The binder covered a surface of a PemK-like protein where several strands, an adjoining loop and the C-terminal helix formed a hydrophobic patch bordered by basic side chains. It was a helical minibinder of 77 residues. Every structure and binding outcome described here was computed rather than measured.

Target sequence: MPPRRPAIEAFDEPKPKQQTTLTPVQKGSVYGFNFPFNDTAEFPHPGIVIASKVGPRGCKKKVGVIALAITHSEQQVSWKDKKAIFVPDEEKKRMGLDADAQWVCLFEQVTAFFPDDIKTITSASSSYLGQASEAFTATVFGAWNDYRKS

Starting binder sequence: DEFWRRVQEQALRQVRSPSTEEETEEEWDAVIVAGIWIDIDPDLSEERAEAIAAGIGHPGYRELALAIMREAVRARR

A model of the two together, with the target as the first chain:
């Protein structure tokens, strides 16, 4: 389980716009997260959401997710029993990632709760970075699912 | 939705109040995690459900999350 957060301090006070209905965090969305296995754990890293669940309507607008880390580190990719998925250039653009080679780590996941557990990456202006295509998201999920069952 | 309806039914069976905000927030984290695993793992087992629930600190919320997962597992048989 990810590290627990202290109780939320009443941030849930947005201007009442209208009722936008509760929208689940989309699978394939890319946000910043603190991953527990990162060597620089105090710095947020991009993560791709592969599963989400919206809380009940009567509670705060909380959404739980599972996200996988995205890394530039080829060393994590080349570790023998670990698996990763190369991010194609067109998906990097959609996902708000830089042009350098990057991989989704199937072995490095976090369970997190929106809005309090998402982070803004140091060089970014928002915690949200972008959105992978439906096809790439499905590829990542399938690979992760196979990895966790092997 | 149907998941949250089942959560409410199980809470009533366990004679628990879901109403305090502090308890509700931590309870919803635990139940949301249980719901994610029900949604994504068609092969969820009772053993796995017990393991997921064991990570929940509050005993009443643990039992609620476990009941929800067990019901889902058994309905698939």
């Amino acid at each position: 389980m990810p590290p627990r957060r202290p109780a939320i301090e009443a941030f849930d006070e947005p201007k009442p716009k209208q009722q936008t209905t509760l929208t689940p965090v989309q699978k394939g969305s890319v946000y910043g997260f603190n991953f527990p296995f990162n060597d620089t754990a105090e710095f947020p890293h991009p993560g791709i959401v592969i599963a989400s669940k919206v809380g009940p309507r009567g509670c705060k607008k909380k959404v739980g997710v599972i996200a996988l880390a995205i890394t530039h580190s080829e060393q994590q990719v080349s570790w023998k029993d670990k698996k990763a998925i190369f991010v194609p250039d067109e998906e990097k653009k959609r996902m708000g990632l830089d042009a350098d080679a990057q991989w989704v780590c199937l072995f490095e996941q976090v369970t997190a709760f929106f809005p309090d557990d998402i982070k803004t990456i140091t060089s970014a202006s928002s915690s949200y970075l972008g959105q992978a295509s439906e096809a790439f998201t499905a590829t990542v999920f399938g690979a992760w699912n196979d990895y966790r069952k092997s | 939705d149907e998941f949250w309806r089942r959560v409410q039914e199980q809470a009533l069976r366990q004679v628990r109040s879901p109403s305090t905000e502090e308890e509700t927030e931590e309870e919803w984290d635990a139940v949301i995690v249980a719901g994610i695993w029900i949604d994504i793992d068609p092969d969820l087992s009772e053993e796995r459900a017990e393991a997921i629930a064991a990570g929940i600190g509050h005993p009443g919320y643990r039992e609620l999350a476990l009941a929800i997962m067990r019901e889902a597992v058994r309905a698939r048989r």

At the start, the binder's second helix laid W28, I32, V33, I36, W37 and I40 against the target. Around them, binder E25 and D29 paired with target K62, D39 with target K53, D41 with target R148, and D43 with target K149. Each variant was made from the best binder so far, called the reference, and compared with it.

## Variant 1

The replacements F3Y, W28Y, G35K and G55A were together predicted to be strongly deleterious. Binder W28 had rested on target P56 and C59, and G35 had grazed target K53, while binder F3 and G55 had no stable partners. The variant could not be placed reliably, so its contacts were unknown. A lysine beside target K53 may have brought crowding and repulsion. The starting design remained the reference.

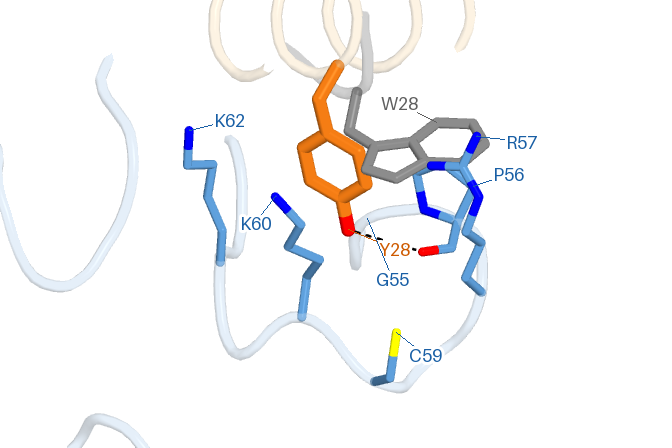
W28Y is shown with the old side chain in gray, the new one in orange, and target residues, including P56, C59 and K62, in blue. In every panel, a dashed line is a polar contact in that particular model; some don't hold up in repeat predictions, and the text doesn't count them.

## Variant 2

With E26V, D29G, D39A and G55K, computed binding went down sharply, and the set was dropped. No dependable binding mode emerged. Binder E26 and G55 had not engaged the target, but D29 and D39 had formed salt bridges with target K62 and K53. Removing those carboxylates probably hurt, and glycine may also have loosened the second helix.

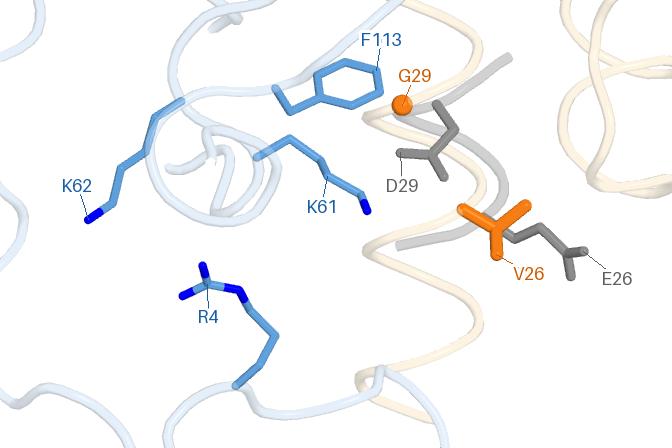
D29G and E26V are shown with target R4, K61, K62 and F113.

## Variant 3

Predicted binding was greatly reduced by G35S with D43N, and neither was kept. Binder S35 pressed against target K53, which glycine had only brushed, while the neutral N43 lost the salt bridge to target K149. Either crowding or the missing charge pair could have been responsible.

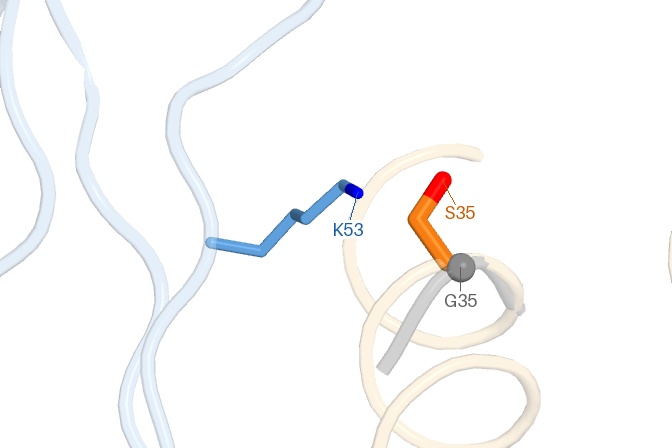
G35S is shown beside target K53.

## Variant 4

F3Y, W4H, G35A and D43K were expected to reduce affinity severely and were discarded. Binder F3 had made no lasting contact, W4 had skimmed target V54 and P56, and G35 had lain near target K53. The new complex was too uncertain to interpret, but D43K put a positive charge where an aspartate had paired with target K149, a plausible liability.

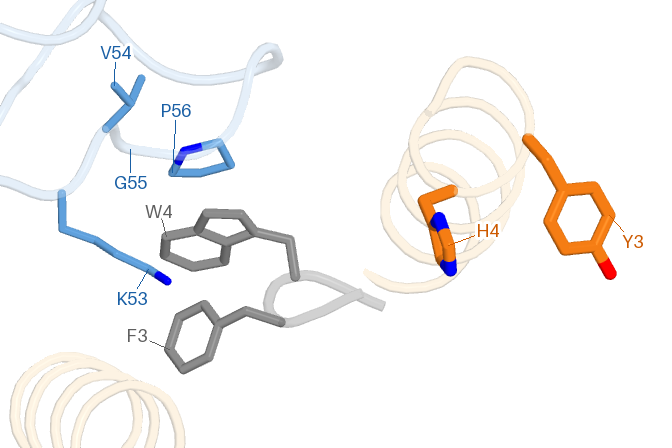
F3Y and W4H are shown near target K53, V54, G55 and P56, with the variant laid onto the earlier design's pose.

## Variant 5

I36L alone was predicted to be neutral. Binder I36 had sat against target K53, G64, V65 and I66. Leucine kept these neighbors and reached target A51 and S52, but the binder shifted and its V33 left target F113. The site appeared to accept either aliphatic shape, and the reference retained isoleucine.

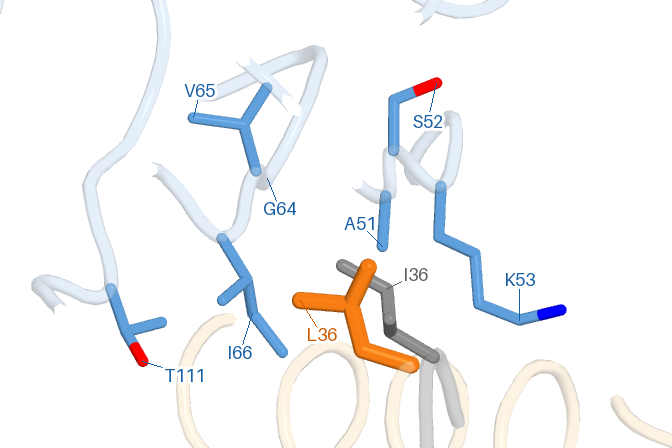
I36L is shown among target A51, S52, K53 and G64 to I66, with the old binder laid onto the new pose.

## Variant 6

After I32K, computed binding fell steeply. Binder I32 had nestled against target G55, K62 and F113, whereas the lysine variant found no credible docked position. A charged group was probably ill suited to a spot between an aromatic ring and another lysine. Isoleucine stayed.

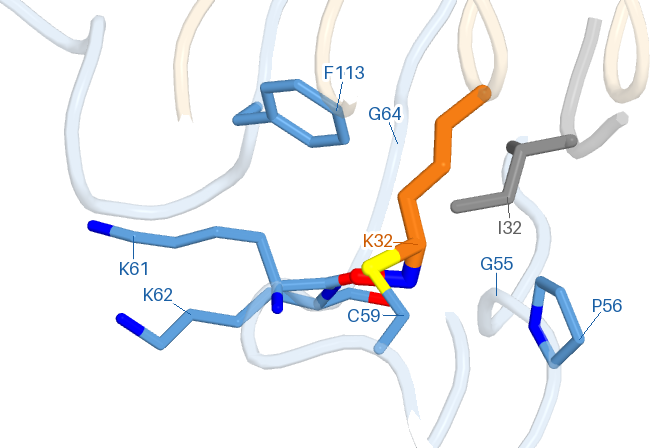
I32K is shown with nearby target residues, including G55, K62 and F113.

## Variant 7

S17D with W28Y was predicted to be beneficial. Binder W28 had leaned on target P56 and C59. In a shifted pose, Y28 lay against target G55, P56, K61 and K62 and hydrogen-bonded to the P56 backbone. Binder E25 also left the like-charged target D116, and binder I32 lost touch with target K62.

Tyrosine may have suited this loop by offering both a ring and a hydroxyl. Binder position 17 had no persistent contact before or after, but the replacements were not tested separately. Both entered the new reference.

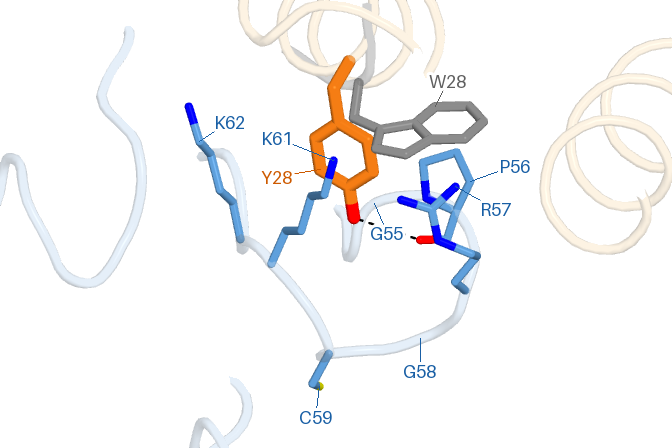
W28Y is shown against target G55 to C59, K61 and K62.

## Variant 8

Predicted binding was improved by L12R, T24V, E27F and D29Q, and this variant became the reference. The binder shifted, and its V24 and F27 met target A7 and I8, where threonine and glutamate had made no stable contact. Binder Q29 stayed on target F113 but gave up the salt bridge to target K62, while position 12 remained unengaged. Binder F3 settled on target K53, and W4 moved onto target G55 and P56.

Hydrophobic coverage of the target's N-terminal helix was a plausible source of the gain, although no single replacement could be credited.

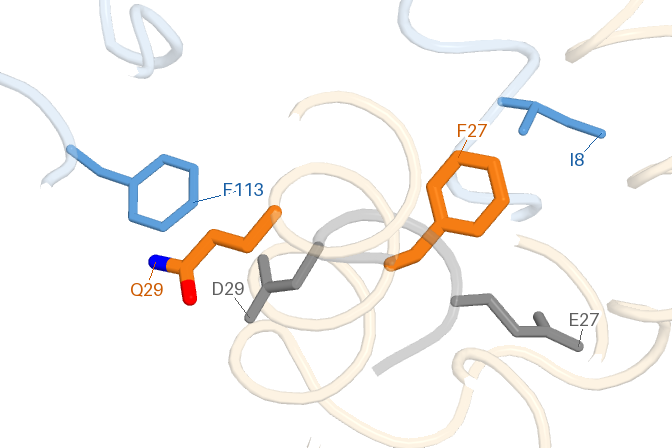
D29Q and E27F are shown with target I8 and F113, with the old binder laid onto the new pose.

## Variant 9

The combination Q8R, P18V, E25V and G35N was predicted to be highly deleterious and was not adopted. Binder R8 formed a salt bridge with target D12, replacing glutamine's contacts with target F11 and the I8 backbone. Binder V18 lost proline's faint contact with target R5, and V25 still touched target K62 but could not pair with its charge. Binder N35 pressed on target K53, as serine had, again suggesting that a side chain was unwelcome there.

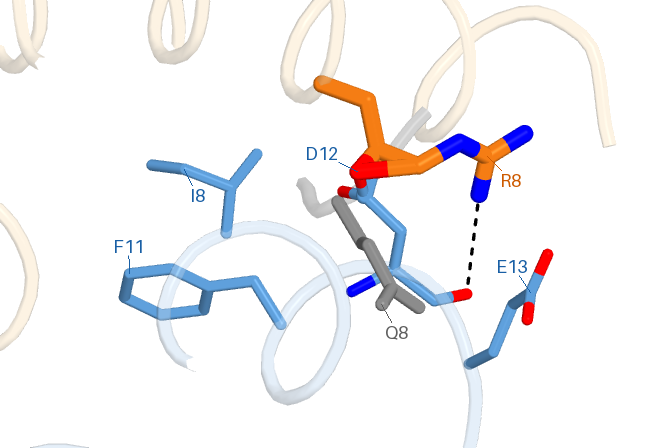
Q8R is shown with target I8, F11, D12 and E13.

## Variant 10

Q8G by itself was expected to enhance affinity and was carried into the reference. Binder Q8 had hydrogen-bonded to the backbone of target I8 and rested on target F11, whereas glycine only grazed them. Elsewhere, binder P18 gained target A7, and binder W4 and D39 closed on target K53 as I36 left it. Removing the side chain may have let the target's N-terminal helix sit more snugly, outweighing the lost hydrogen bond.

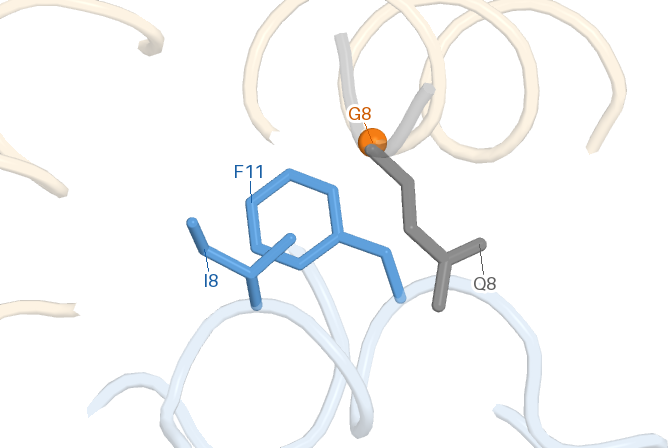
Q8G is shown beside target I8 and F11.

## Variant 11

Computed binding went down with Q29V, so glutamine was retained. Both side chains touched target F113, and the losses appeared farther away: binder R12 left target I8, and binder D17 lost its hydrogen bonds to the backbone of target A7 and I8. These contacts had developed since R12 and D17 were introduced. A β-branched valine may have altered the second helix enough to disturb them.

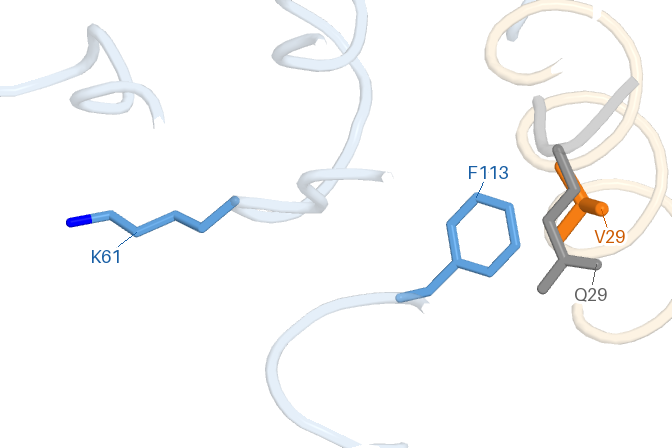
Q29V is shown with target K61 and F113.

## Variant 12

V33Y was predicted to be deleterious and was set aside. Binder V33 had lightly contacted target T111 and F113. Tyrosine sat more firmly on target T111, while binder Y28 lost target G58. The ring may have been too bulky, though the contacts did not clearly explain the result.

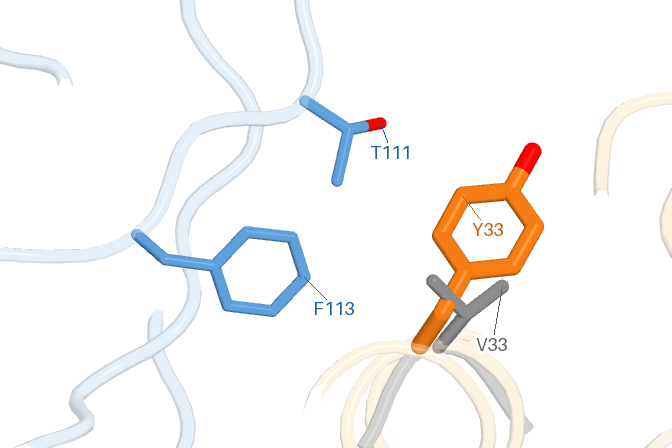
V33Y is shown with target T111 and F113.

## Variant 13

D17Y reduced predicted binding, leaving the reference in place. Binder D17 had touched target P6 and hydrogen-bonded to the backbone of target A7 and I8. Tyrosine lay against target R4 and P6 without those bonds, and binder V7 and R12 slipped off target F11 and I8, respectively. Aspartate probably capped the exposed amides at the start of the target helix, a role suited to a short carboxylate.

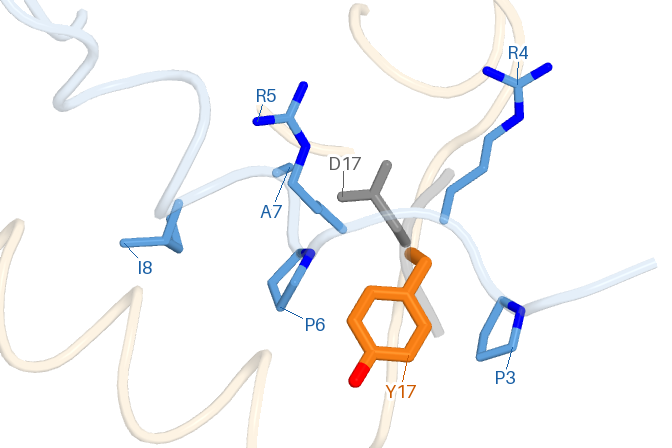
D17Y is shown along the target segment from P3 to I8.

## Variant 14

For G8L, V24T, Y28P and W37Y, a large loss of affinity was expected, and none was kept. The pose changed, with binder L8 and T24 making no lasting contact where G8 and V24 had met the target's N-terminal helix. Binder Y28 had come to span target A7, F11, P56, G58 and C59, but proline held only C59 and may have distorted its own helix. Binder Y37 preserved tryptophan's contacts with target I66, W144 and R148 and added a hydrogen bond to target Q109, which apparently could not compensate.

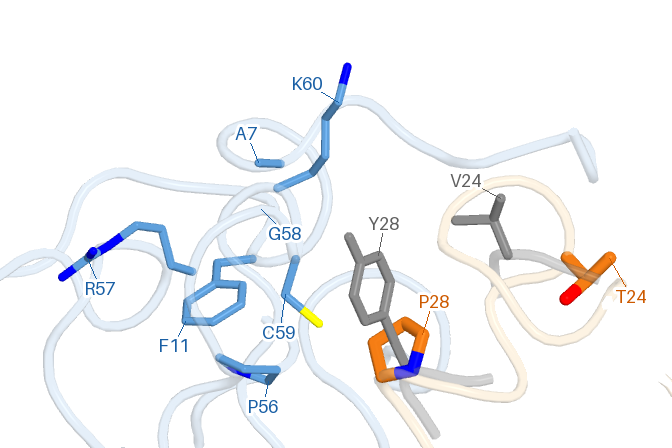
Y28P and V24T are shown with target A7, F11 and P56 to K60.

## Variant 15

V7M alone sent computed binding far down, and valine stayed. Binder V7 had rested against target F11, but methionine found no stable partner, and binder D17 lost its hydrogen bond to target A7. A compact side chain seemed to fit against this ring much better than a long, flexible one.

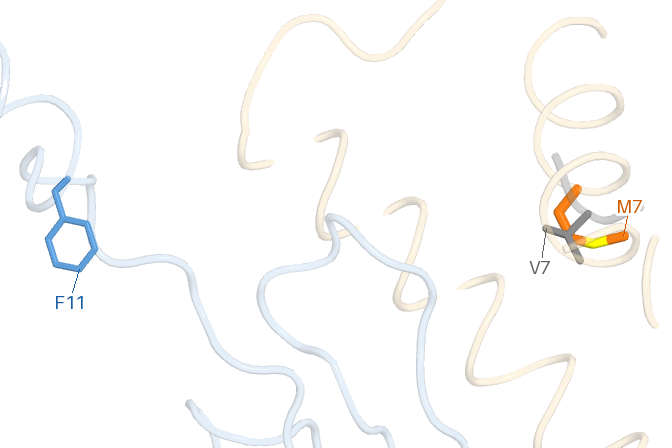
V7M is shown beside target F11.

## Variant 16

R12L paired with Q29E was predicted to be strongly deleterious and was rejected. Binder R12 had lain along target I8 and formed a salt bridge with target D12, and leucine did neither. Binder E29 kept target F113 and restored a salt bridge to target K62, yet the pose moved, with binder W4 and V7 leaving target F11 and A11 leaving target I8. The hold on the N-terminal helix probably mattered more than the regained charge pair.

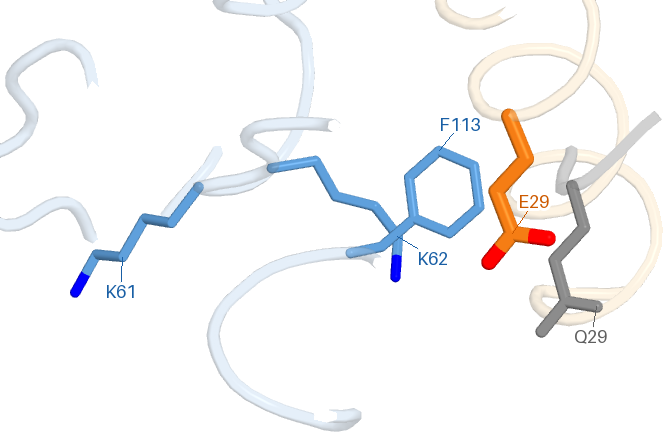
Q29E is shown with target K61, K62 and F113.

## Variant 17

Predicted binding was much reduced with W4Y, G8F, F27W and Y28W, and the reference stood. Binder W4 had contacted target F11 and K53 through P56, but tyrosine merely brushed K53. Binder F8 filled the space beside target I8 and F11, while W27 lost those same partners and W28 kept only target P56. Binder V7 and A11 also disengaged. The added bulk may have pushed the target's N-terminal helix away, though the individual effects were unresolved.

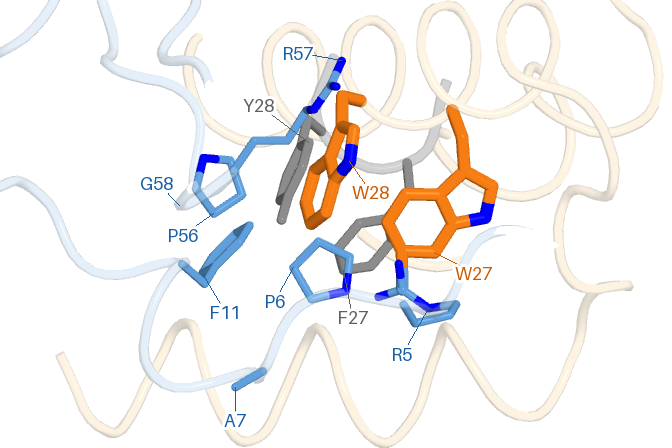
Y28W and F27W are shown with target residues including A7, F11 and P56.

## The final design

Variant 10 was the best overall, carrying Q8G, L12R, S17D, T24V, E27F, W28Y and D29Q. Its predicted binding was greatly improved over the start, and its interface was modelled with confidence.

Final binder sequence: DEFWRRVGEQARRQVRDPSTEEEVEEFYQAVIVAGIWIDIDPDLSEERAEAIAAGIGHPGYRELALAIMREAVRARR

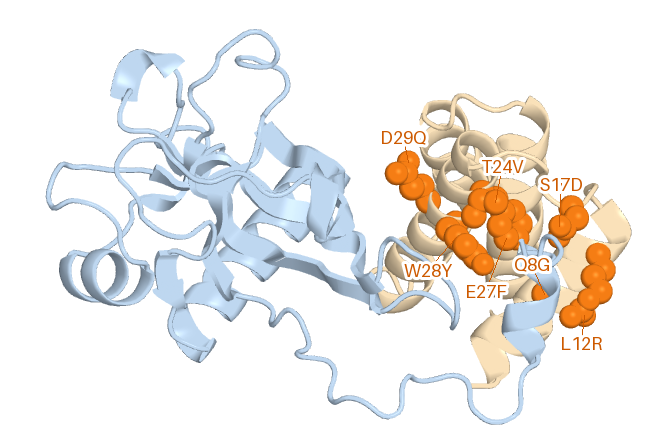
The whole final complex is shown with the target in pale blue, the binder in pale orange, and side chains that differ from the start as orange spheres.

## What the predictions favored

The predictions favored a hydrophobic face on the binder's second helix: I32 against target F113, isoleucine or leucine at 36 against target G64 to I66, and W37 and I40 against target W144. Acidic binder residues at 39, 41 and 43 matched target K53, R148 and K149, although their individual contributions were not isolated.

The better designs also enclosed the target's N-terminal helix around A7, I8 and F11. On the binder, this involved a compact valine at 7, glycine at 8, aspartate at 17 to bond with the backbone, nonpolar V24 and F27, and R12 opposite target D12. The binder's aromatic W4 and Y28 linked that helix to the target's P56 loop, and glutamine was preferred over valine at 29.

The clearest things to avoid in the binder were lysine at 32 and methionine at 7, followed by tyrosine at 17 or 33. Every variant that replaced binder G35 or put a large residue at 8 also had much lower predicted binding, though always alongside other replacements. A new salt bridge or hydrogen bond did not rescue variants that lost their modelled hold on the target's N-terminal helix.